# Tuning a nanobody against a yippee-like protein

A tyrosine in a short helix marks this site on Protein yippee-like from Dinophyceae, where several side chains of the starting nanobody gather around its ring. Nearby lie a loop bearing leucine and phenylalanine, and a scattering of charged residues.

Target sequence, possibly one domain of the protein: MGRFFQRFYNDDEPVYCCAACGAHVAQYKDLLSTNFRGRTGNALLFNQVINVTAGPLEDSVMTTGLHTIRCLFCVVCEERVGWKYEVAFEEDQKYKEGRFILEEELLSSTVQGMN

Starting nanobody: QVQLVESGGGLVQAGGSLRLSCAASGNLRNIIETGWYRQTPGSQRELVATIFNFKIPGAGNTNYVDSVKGRFTISGDNAKNTVYLQMSSLKPEDTAVYYCNLLQITDRDGSATRYWGQGTQVTVSS

In silico complex, binder last:
């Protein structure tokens, strides 16, 4: 791969990290919901993420209808960490567009779970 | 069923301040975002400010349209299920009906419902 650029969140804020390598991928203040599922179990919806690259567009048929997504990979270790919603075809799902899923099992964190 | 009730609108001179409140009631669950939109006659509603998921402790990301940055502040009070818009340095162009908005996830599958208040009039005189 070419050169990559790793960003860091402030030390005094709760963060989520890639479980494989510890790179910061999201901060707690950007967490929108803990009520999602991914391939590995529970998943978290975020308004913003960092230190990821997006793969090619994929169509995904979810229980909530058709979506177009991109898988997300850590820029440091290249492990898959979640996906980005590009298009949600059902109206009640469109709030997801441009937002990010990170799978909880693929993260480490200092933040207590919320529910 | 979620209901939103706005209050705090009124007539104010340019340069003045108002604080809008939006009290949410009903079956409040996984709130994604709340916010304020405004509308003048003959125009579409325009985003003013949003706050993401103020009910998760420590979470809260705010967003503002450029024309109100530095003058308006959105905040939430979890104990009262209420979101506020503090408006300062008001200008005649801020005159509009202001609508509260709430988006929440209602089912485990990620389905969401968006709710709107009835609106509160803000009038800024020169």
């Amino acid at each position: 791969m070419g050169r990559f650029f790793q960003r860091f969140y402030n030390d005094d804020e709760p963060v989520y990290c890639c479980a494989a390598c510890g790179a910061h991928v999201a901060q707690y203040k950007d967490l929108l919901s803990t009520n999602f599922r991914g391939r590995t179990g529970n998943a978290l919806l975020f308004n913003q993420v960092i230190n990821v690259t997006a793969g090619p567009l994929e169509d995904s048929v979810m229980t909530t209808g058709l979506h177009t997504i991109r898988c997300l990979f850590c820029v440091v270790c290249e492990e898959r960490v979640g996906w980005k919603y590009e298009v949600a075809f059902e109206e009640d799902q469109k709030y997801k567009e441009g937002r990010f899923i990170l799978e909880e099992e693929l993260l480490s964190s200092t933040v207590q779970g919320m529910n | 069923q979620v209901q939103l009730v706005e209050s705090g609108g009124g007539l104010v001179q340019a340069g003045g301040s108002l604080r809008l409140s939006c009290a949410a009631s009903g079956n409040l669950r996984n709130i994604i975002e709340t916010g304020w939109y405004r509308q003048t006659p003959g125009s579409q509603r325009e985003l003013v400010a949003t706050i993401f998921n103020f009910k998760i402790p420590g979470a809260g990301n705010t967003n503002y349209v450029d024309s109100v940055k530095g003058r308006f502040t959105i905040s939430g009070d979890n104990a009262k299920n209420t979101v506020y818009l503090q408006m300062s340095s008001l200008k005649p162009e801020d005159t509009a009906v202001y609508y509260c908005n709430l988006l929440q996830i209602t089912d485990r599958d990620g389905s969401a419902t968006r709710y709107w208040g009835q609106g509160t009039q803000v009038t800024v005189s020169s």

Every structure and every change in binding here comes from computation, not experiment. Numbering runs sequentially along each chain, without an antibody scheme. Mutations are always in the nanobody, and each variant is compared with the baseline, the best design so far.

## L103F+A112R

In CDR3, L103 and A112 both rest against target Y95, and A112 also makes a backbone hydrogen bond with target D92. Is there room for larger residues? The variant ranks far worse and cannot be placed reliably on the target. Crowding around Y95 is a plausible cause, though either mutation could be responsible.

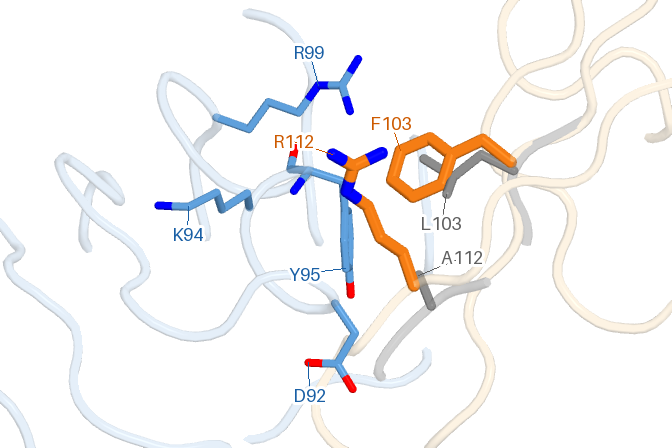
L103F+A112R laid onto the earlier pose near target D92, Y95 and R99, with old side chains gray, new ones orange and target residues blue. Each close-up shows one of several predicted models, with close polar atoms joined by dashes; some don't hold up in repeat predictions, and the text doesn't count them.

## P57I

The backbone of P57, in CDR2, hydrogen-bonds to target Y28. What happens when isoleucine replaces the rigid proline? The mutation is predicted to be neutral and is not kept. I57 has no lasting target contact, while nanobody N53 now touches target L31, so the lost bond seems dispensable or compensated.

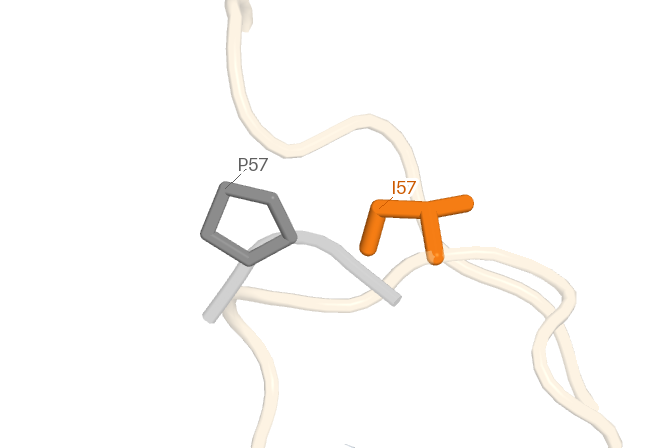
P57I, with the old binder laid onto the new pose.

## I32Q

CDR1 residue I32 lies against target L32 and Y95. Can a polar glutamine do the same job? It ranks worse, leaving the binding mode uncertain. A leucine and an aromatic ring probably favor a nonpolar partner, since they offer an amide little in return for shedding its water.

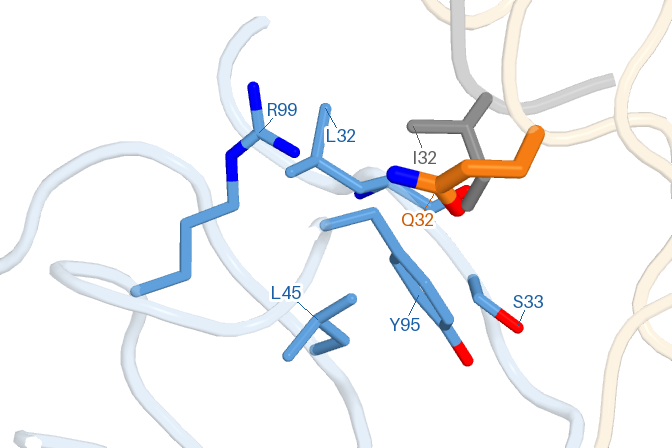
I32Q beside target L32, Y95 and R99.

## N30R+S111E

N30 in CDR1 only grazes target N35, and S111 in CDR3 hydrogen-bonds to target Q93. How do long, charged side chains fare here? The pair is predicted to be deleterious. No dependable pose emerges, so the contacts cannot tell us which mutation is at fault.

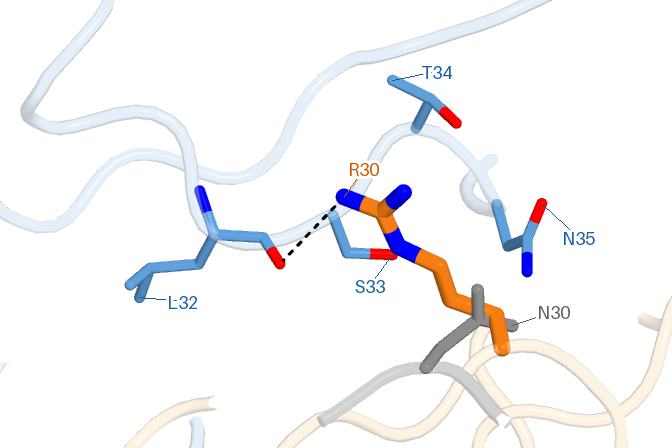
N30R near target S33, T34 and N35.

## R108L+S111V

CDR3 residue R108 sits near target R37, positive beside positive, while S111 has its bond to target Q93. What if both become hydrophobic? This variant ranks worse, and its placement is unclear. Leucine removes the like charge, but neither new side chain can hydrogen-bond, which may matter on this polar stretch.

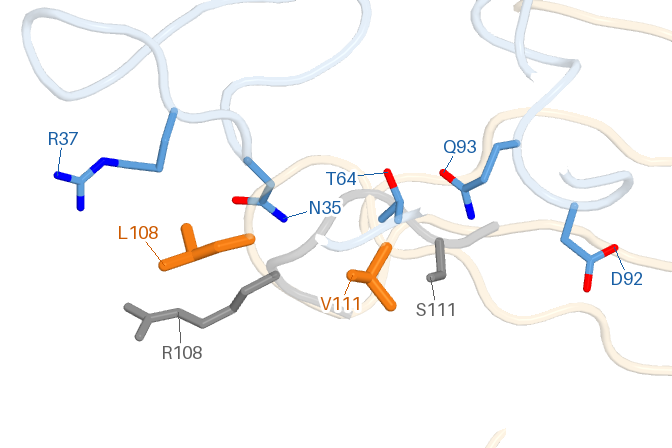
R108L+S111V near target N35, R37, D92 and Q93.

## T34I+I105L

T34 in CDR1 has no consistent target contact, whereas I105 in CDR3 leans on target F36 and Y95. What do these modest changes bring? They are predicted to be beneficial, and the variant becomes the baseline.

I34 stays off the target, and L105 keeps only Y95. In CDR2, however, F52 gains contact with target D30, and N53 bonds to the backbone of target Y28. The nanobody may be seated better overall, though neither mutation can be credited alone.

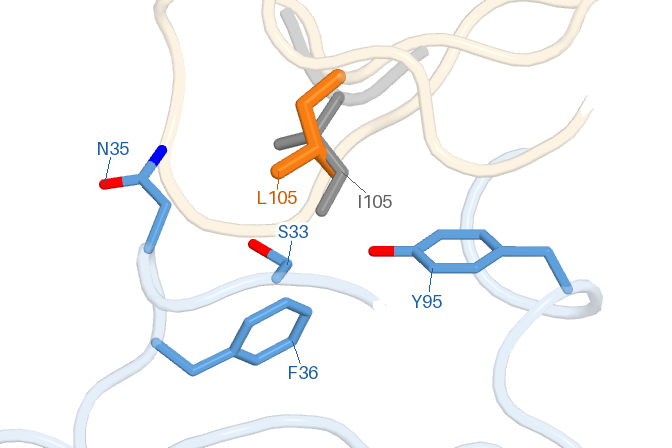
I105L among target N35, F36 and Y95.

## I56R

In the new baseline, CDR2 residue I56 nestles against target Y28 and K29. Does arginine suit this spot? It ranks worse and is dropped.

R56 touches target Y28 and L31 and bonds to the L31 backbone. Meanwhile nanobody F52 loses target D30, and N53 shifts its bond from the backbone of target Y28 to that of K29. The new hydrogen bond apparently does not repay these disturbances, and a positive charge near K29 may add to the cost.

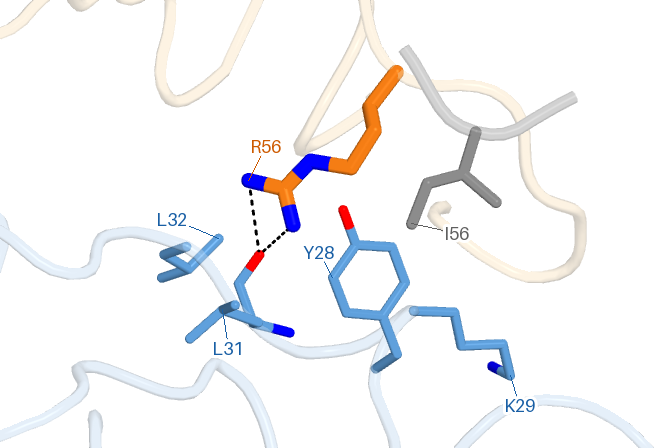
I56R beside target Y28, K29 and L31.

## F54W+S111D

F54 in CDR2 makes no regular contact with the target, and S111 still bonds to target Q93. Where do a larger ring and a short acid lead? The variant ranks better and takes over as the baseline, keeping T34I+I105L.

The mutated residues do not explain this: W54 stays off the target, and D111 lies near the like-charged target D92. Elsewhere, nanobody I32 regains target Y95 and R108 settles against target N35 and F36, while L105 leaves Y95 and A112 loses its backbone bond to D92. A shift of CDR3 may underlie the predicted gain.

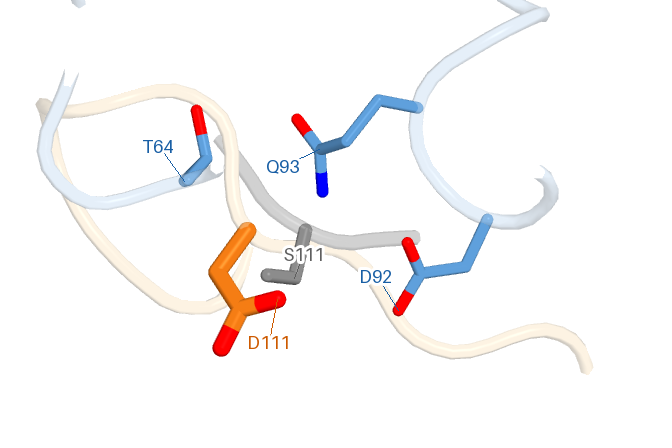
S111D near target T64, D92 and Q93.

## R108D+A112P

R108 now lies along target N35, F36 and R37, hydrogen-bonding to N42 and to the backbones of F36 and R37. A112 still touches target Y95. How do an acid near R37 and a proline near Y95 compare? They are predicted to be strongly deleterious, with no trustworthy pose. Aspartate complements the charge of R37 but is probably too short to replace arginine's contacts, and proline may distort CDR3.

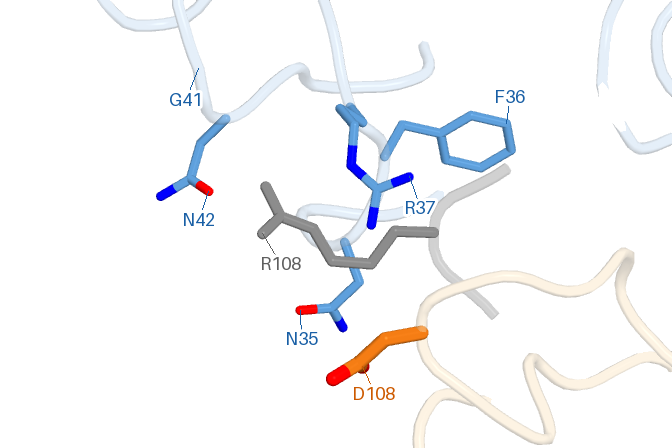
R108D laid onto the earlier pose near target N35, F36, R37 and N42.

## F52N+R108Q

The ring of F52 meets target D30, L32 and N47, and R108 spans the target loop from N35 to N42. Can neutral amides stand in for them? The result ranks far worse, and the model finds no convincing arrangement. Asparagine lacks the ring's broad surface and glutamine lacks arginine's reach, so either could loosen the fit.

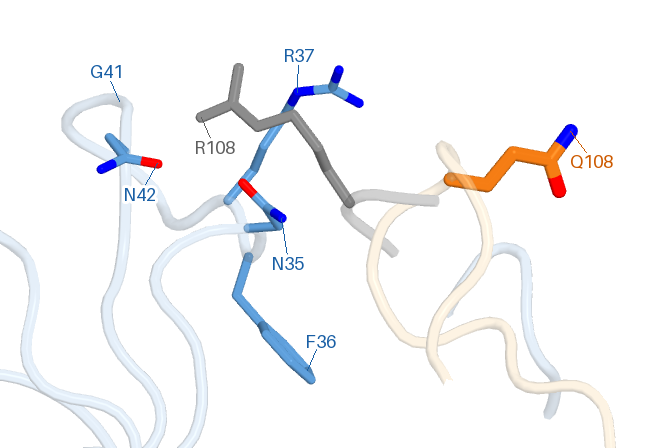
R108Q near target N35, F36, R37 and N42.

## F52G+N53T

Next to F52 and its contacts with target D30, L32 and N47, N53 bonds to the backbone of target Y28. What follows when both shrink? A large loss is predicted, and the pose becomes unreliable. Glycine removes the ring and makes CDR2 more flexible, while threonine may not reach the target backbone.

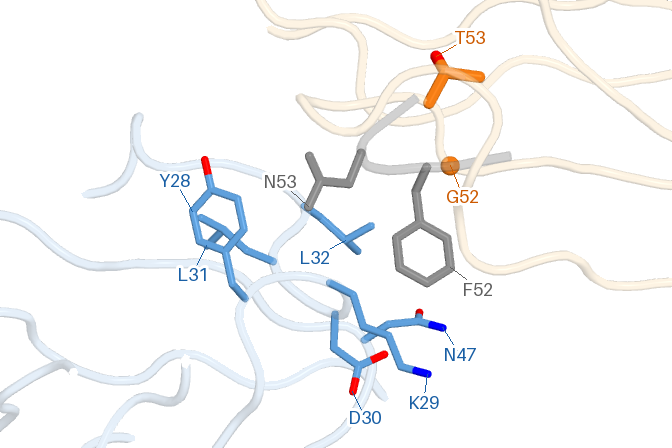
F52G+N53T near target Y28, D30, L32 and N47.

## F52V+R108M

F52 covers target D30, L32 and N47, while R108 lies along N35 to R37 and bonds to N42. Are valine and methionine close enough in character? The variant ranks far worse.

V52 retains only target L32, and M108 just brushes N35. Nanobody I32 also loses target Y95, L105 loses N35, and D109 loses its bond to T63. Hydrophobicity alone seems insufficient: the ring's size, arginine's hydrogen bonds or both probably hold the wider interface together.

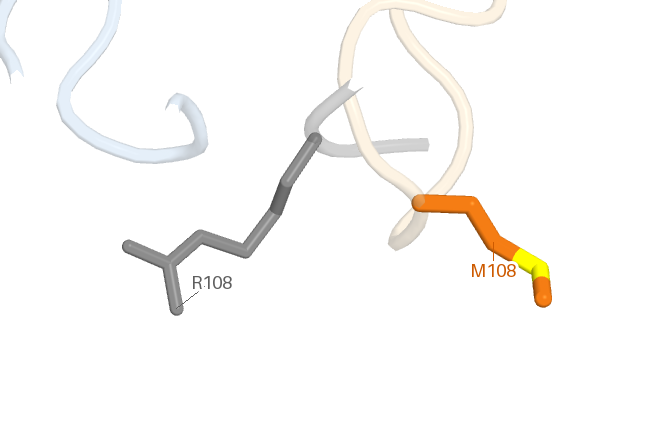
R108M, with the old binder laid onto the new pose.

## T106I

T106 in CDR3 has no persistent contact with the target. Does swapping its hydroxyl for hydrocarbon make a difference? The mutation is predicted to be strongly beneficial and joins the baseline.

I106 does not engage the target either, although framework residue N61 recovers a hydrogen bond to target D30 that the starting design had. Isoleucine may steady the CDR3 conformation, but the contacts do not explain so large a gain.

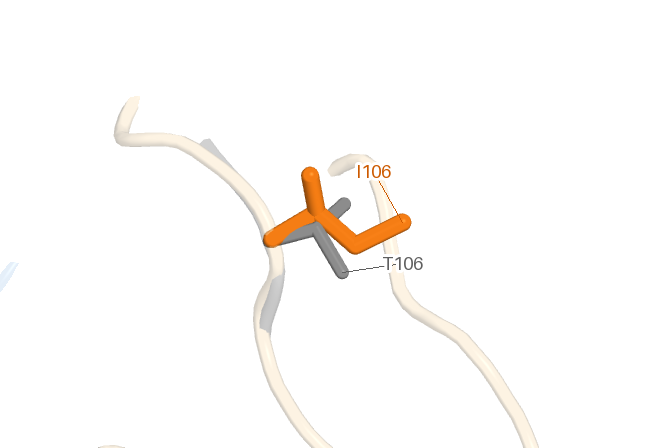
T106I in close-up.

## N30M+D111E

N30 now hydrogen-bonds to target N35, and D111 bonds to target Q93 while lying near D92. What is the effect of lengthening both? The pair ranks far worse, without a well-defined pose. Methionine cannot reproduce the amide's bond, and glutamate may overshoot Q93. Both variants with E111 also change N30, so these explanations remain entangled.

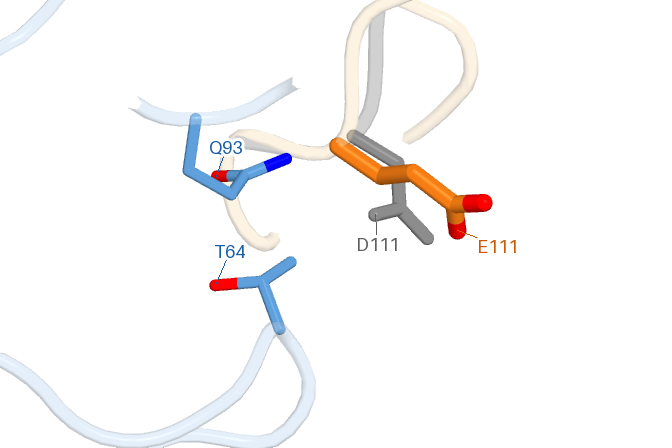
D111E near target T64 and Q93.

## I32W+A112F

I32 touches target L32 and Y95, and A112 also meets Y95. How does that tyrosine take to aromatic neighbors? The combination is predicted to be highly deleterious and yields no credible placement. Rings can stack favorably, but here they probably exceed the space that isoleucine and alanine fill.

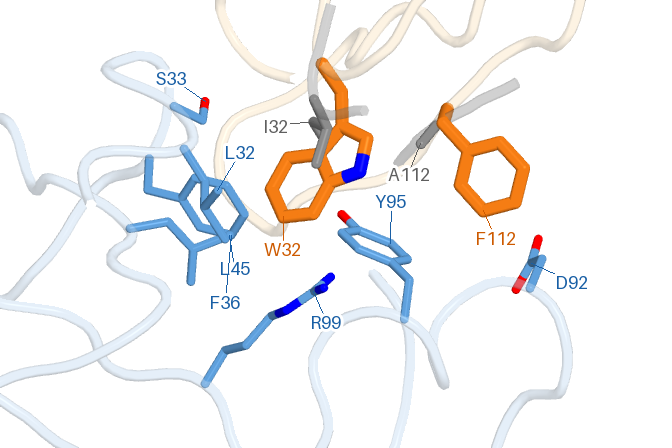
I32W+A112F around target L32, F36, D92 and Y95.

## The resulting design

The best design carries T34I+F54W+I105L+T106I+S111D and ranks far better than the start, with a confidently predicted interface.

Its sequence: QVQLVESGGGLVQAGGSLRLSCAASGNLRNIIEIGWYRQTPGSQRELVATIFNWKIPGAGNTNYVDSVKGRFTISGDNAKNTVYLQMSSLKPEDTAVYYCNLLQLIDRDGDATRYWGQGTQVTVSS

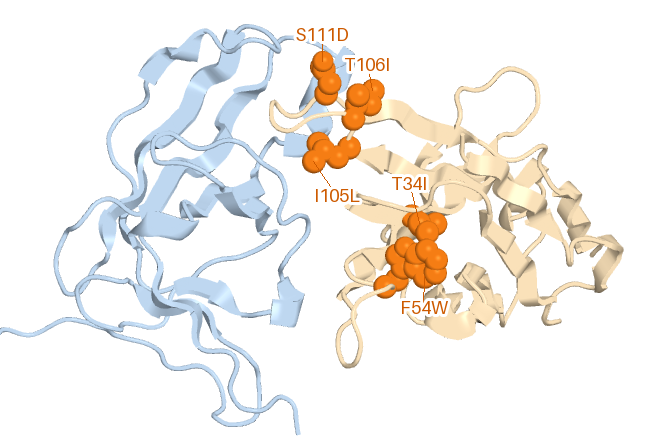
The whole final complex, with the target pale blue, the binder pale orange and the side chains that differ from the start as orange spheres.

## What this target wants

Around target Y95, the predictions favor compact nonpolar side chains: nanobody I32, L103 and A112, supported by a backbone hydrogen bond from G110. Nearby, nanobody E33 forms a salt bridge with target R99.

Along target Y28 to L32, they favor an aromatic F52, a hydrophobic I56, and hydrogen bonds from N53 and N61. At the target loop from N35 to N42, they favor the long, hydrogen-bonding R108 despite its proximity to R37, with L105 against N35 and F36. Nanobody D109 pairs with R37 and bonds to target T63, while the short polar N30 and D111 reach target N35 and Q93.

Away from the interface, the preferred design has hydrophobic I34, W54 and I106, although only T106I is tested alone. The predictions argue against glutamine at 32 and arginine at 56. More tentatively, because the evidence comes from paired mutations, they also disfavor adding bulk around Y95, shrinking F52, replacing R108, and combining longer side chains at 30 and 111.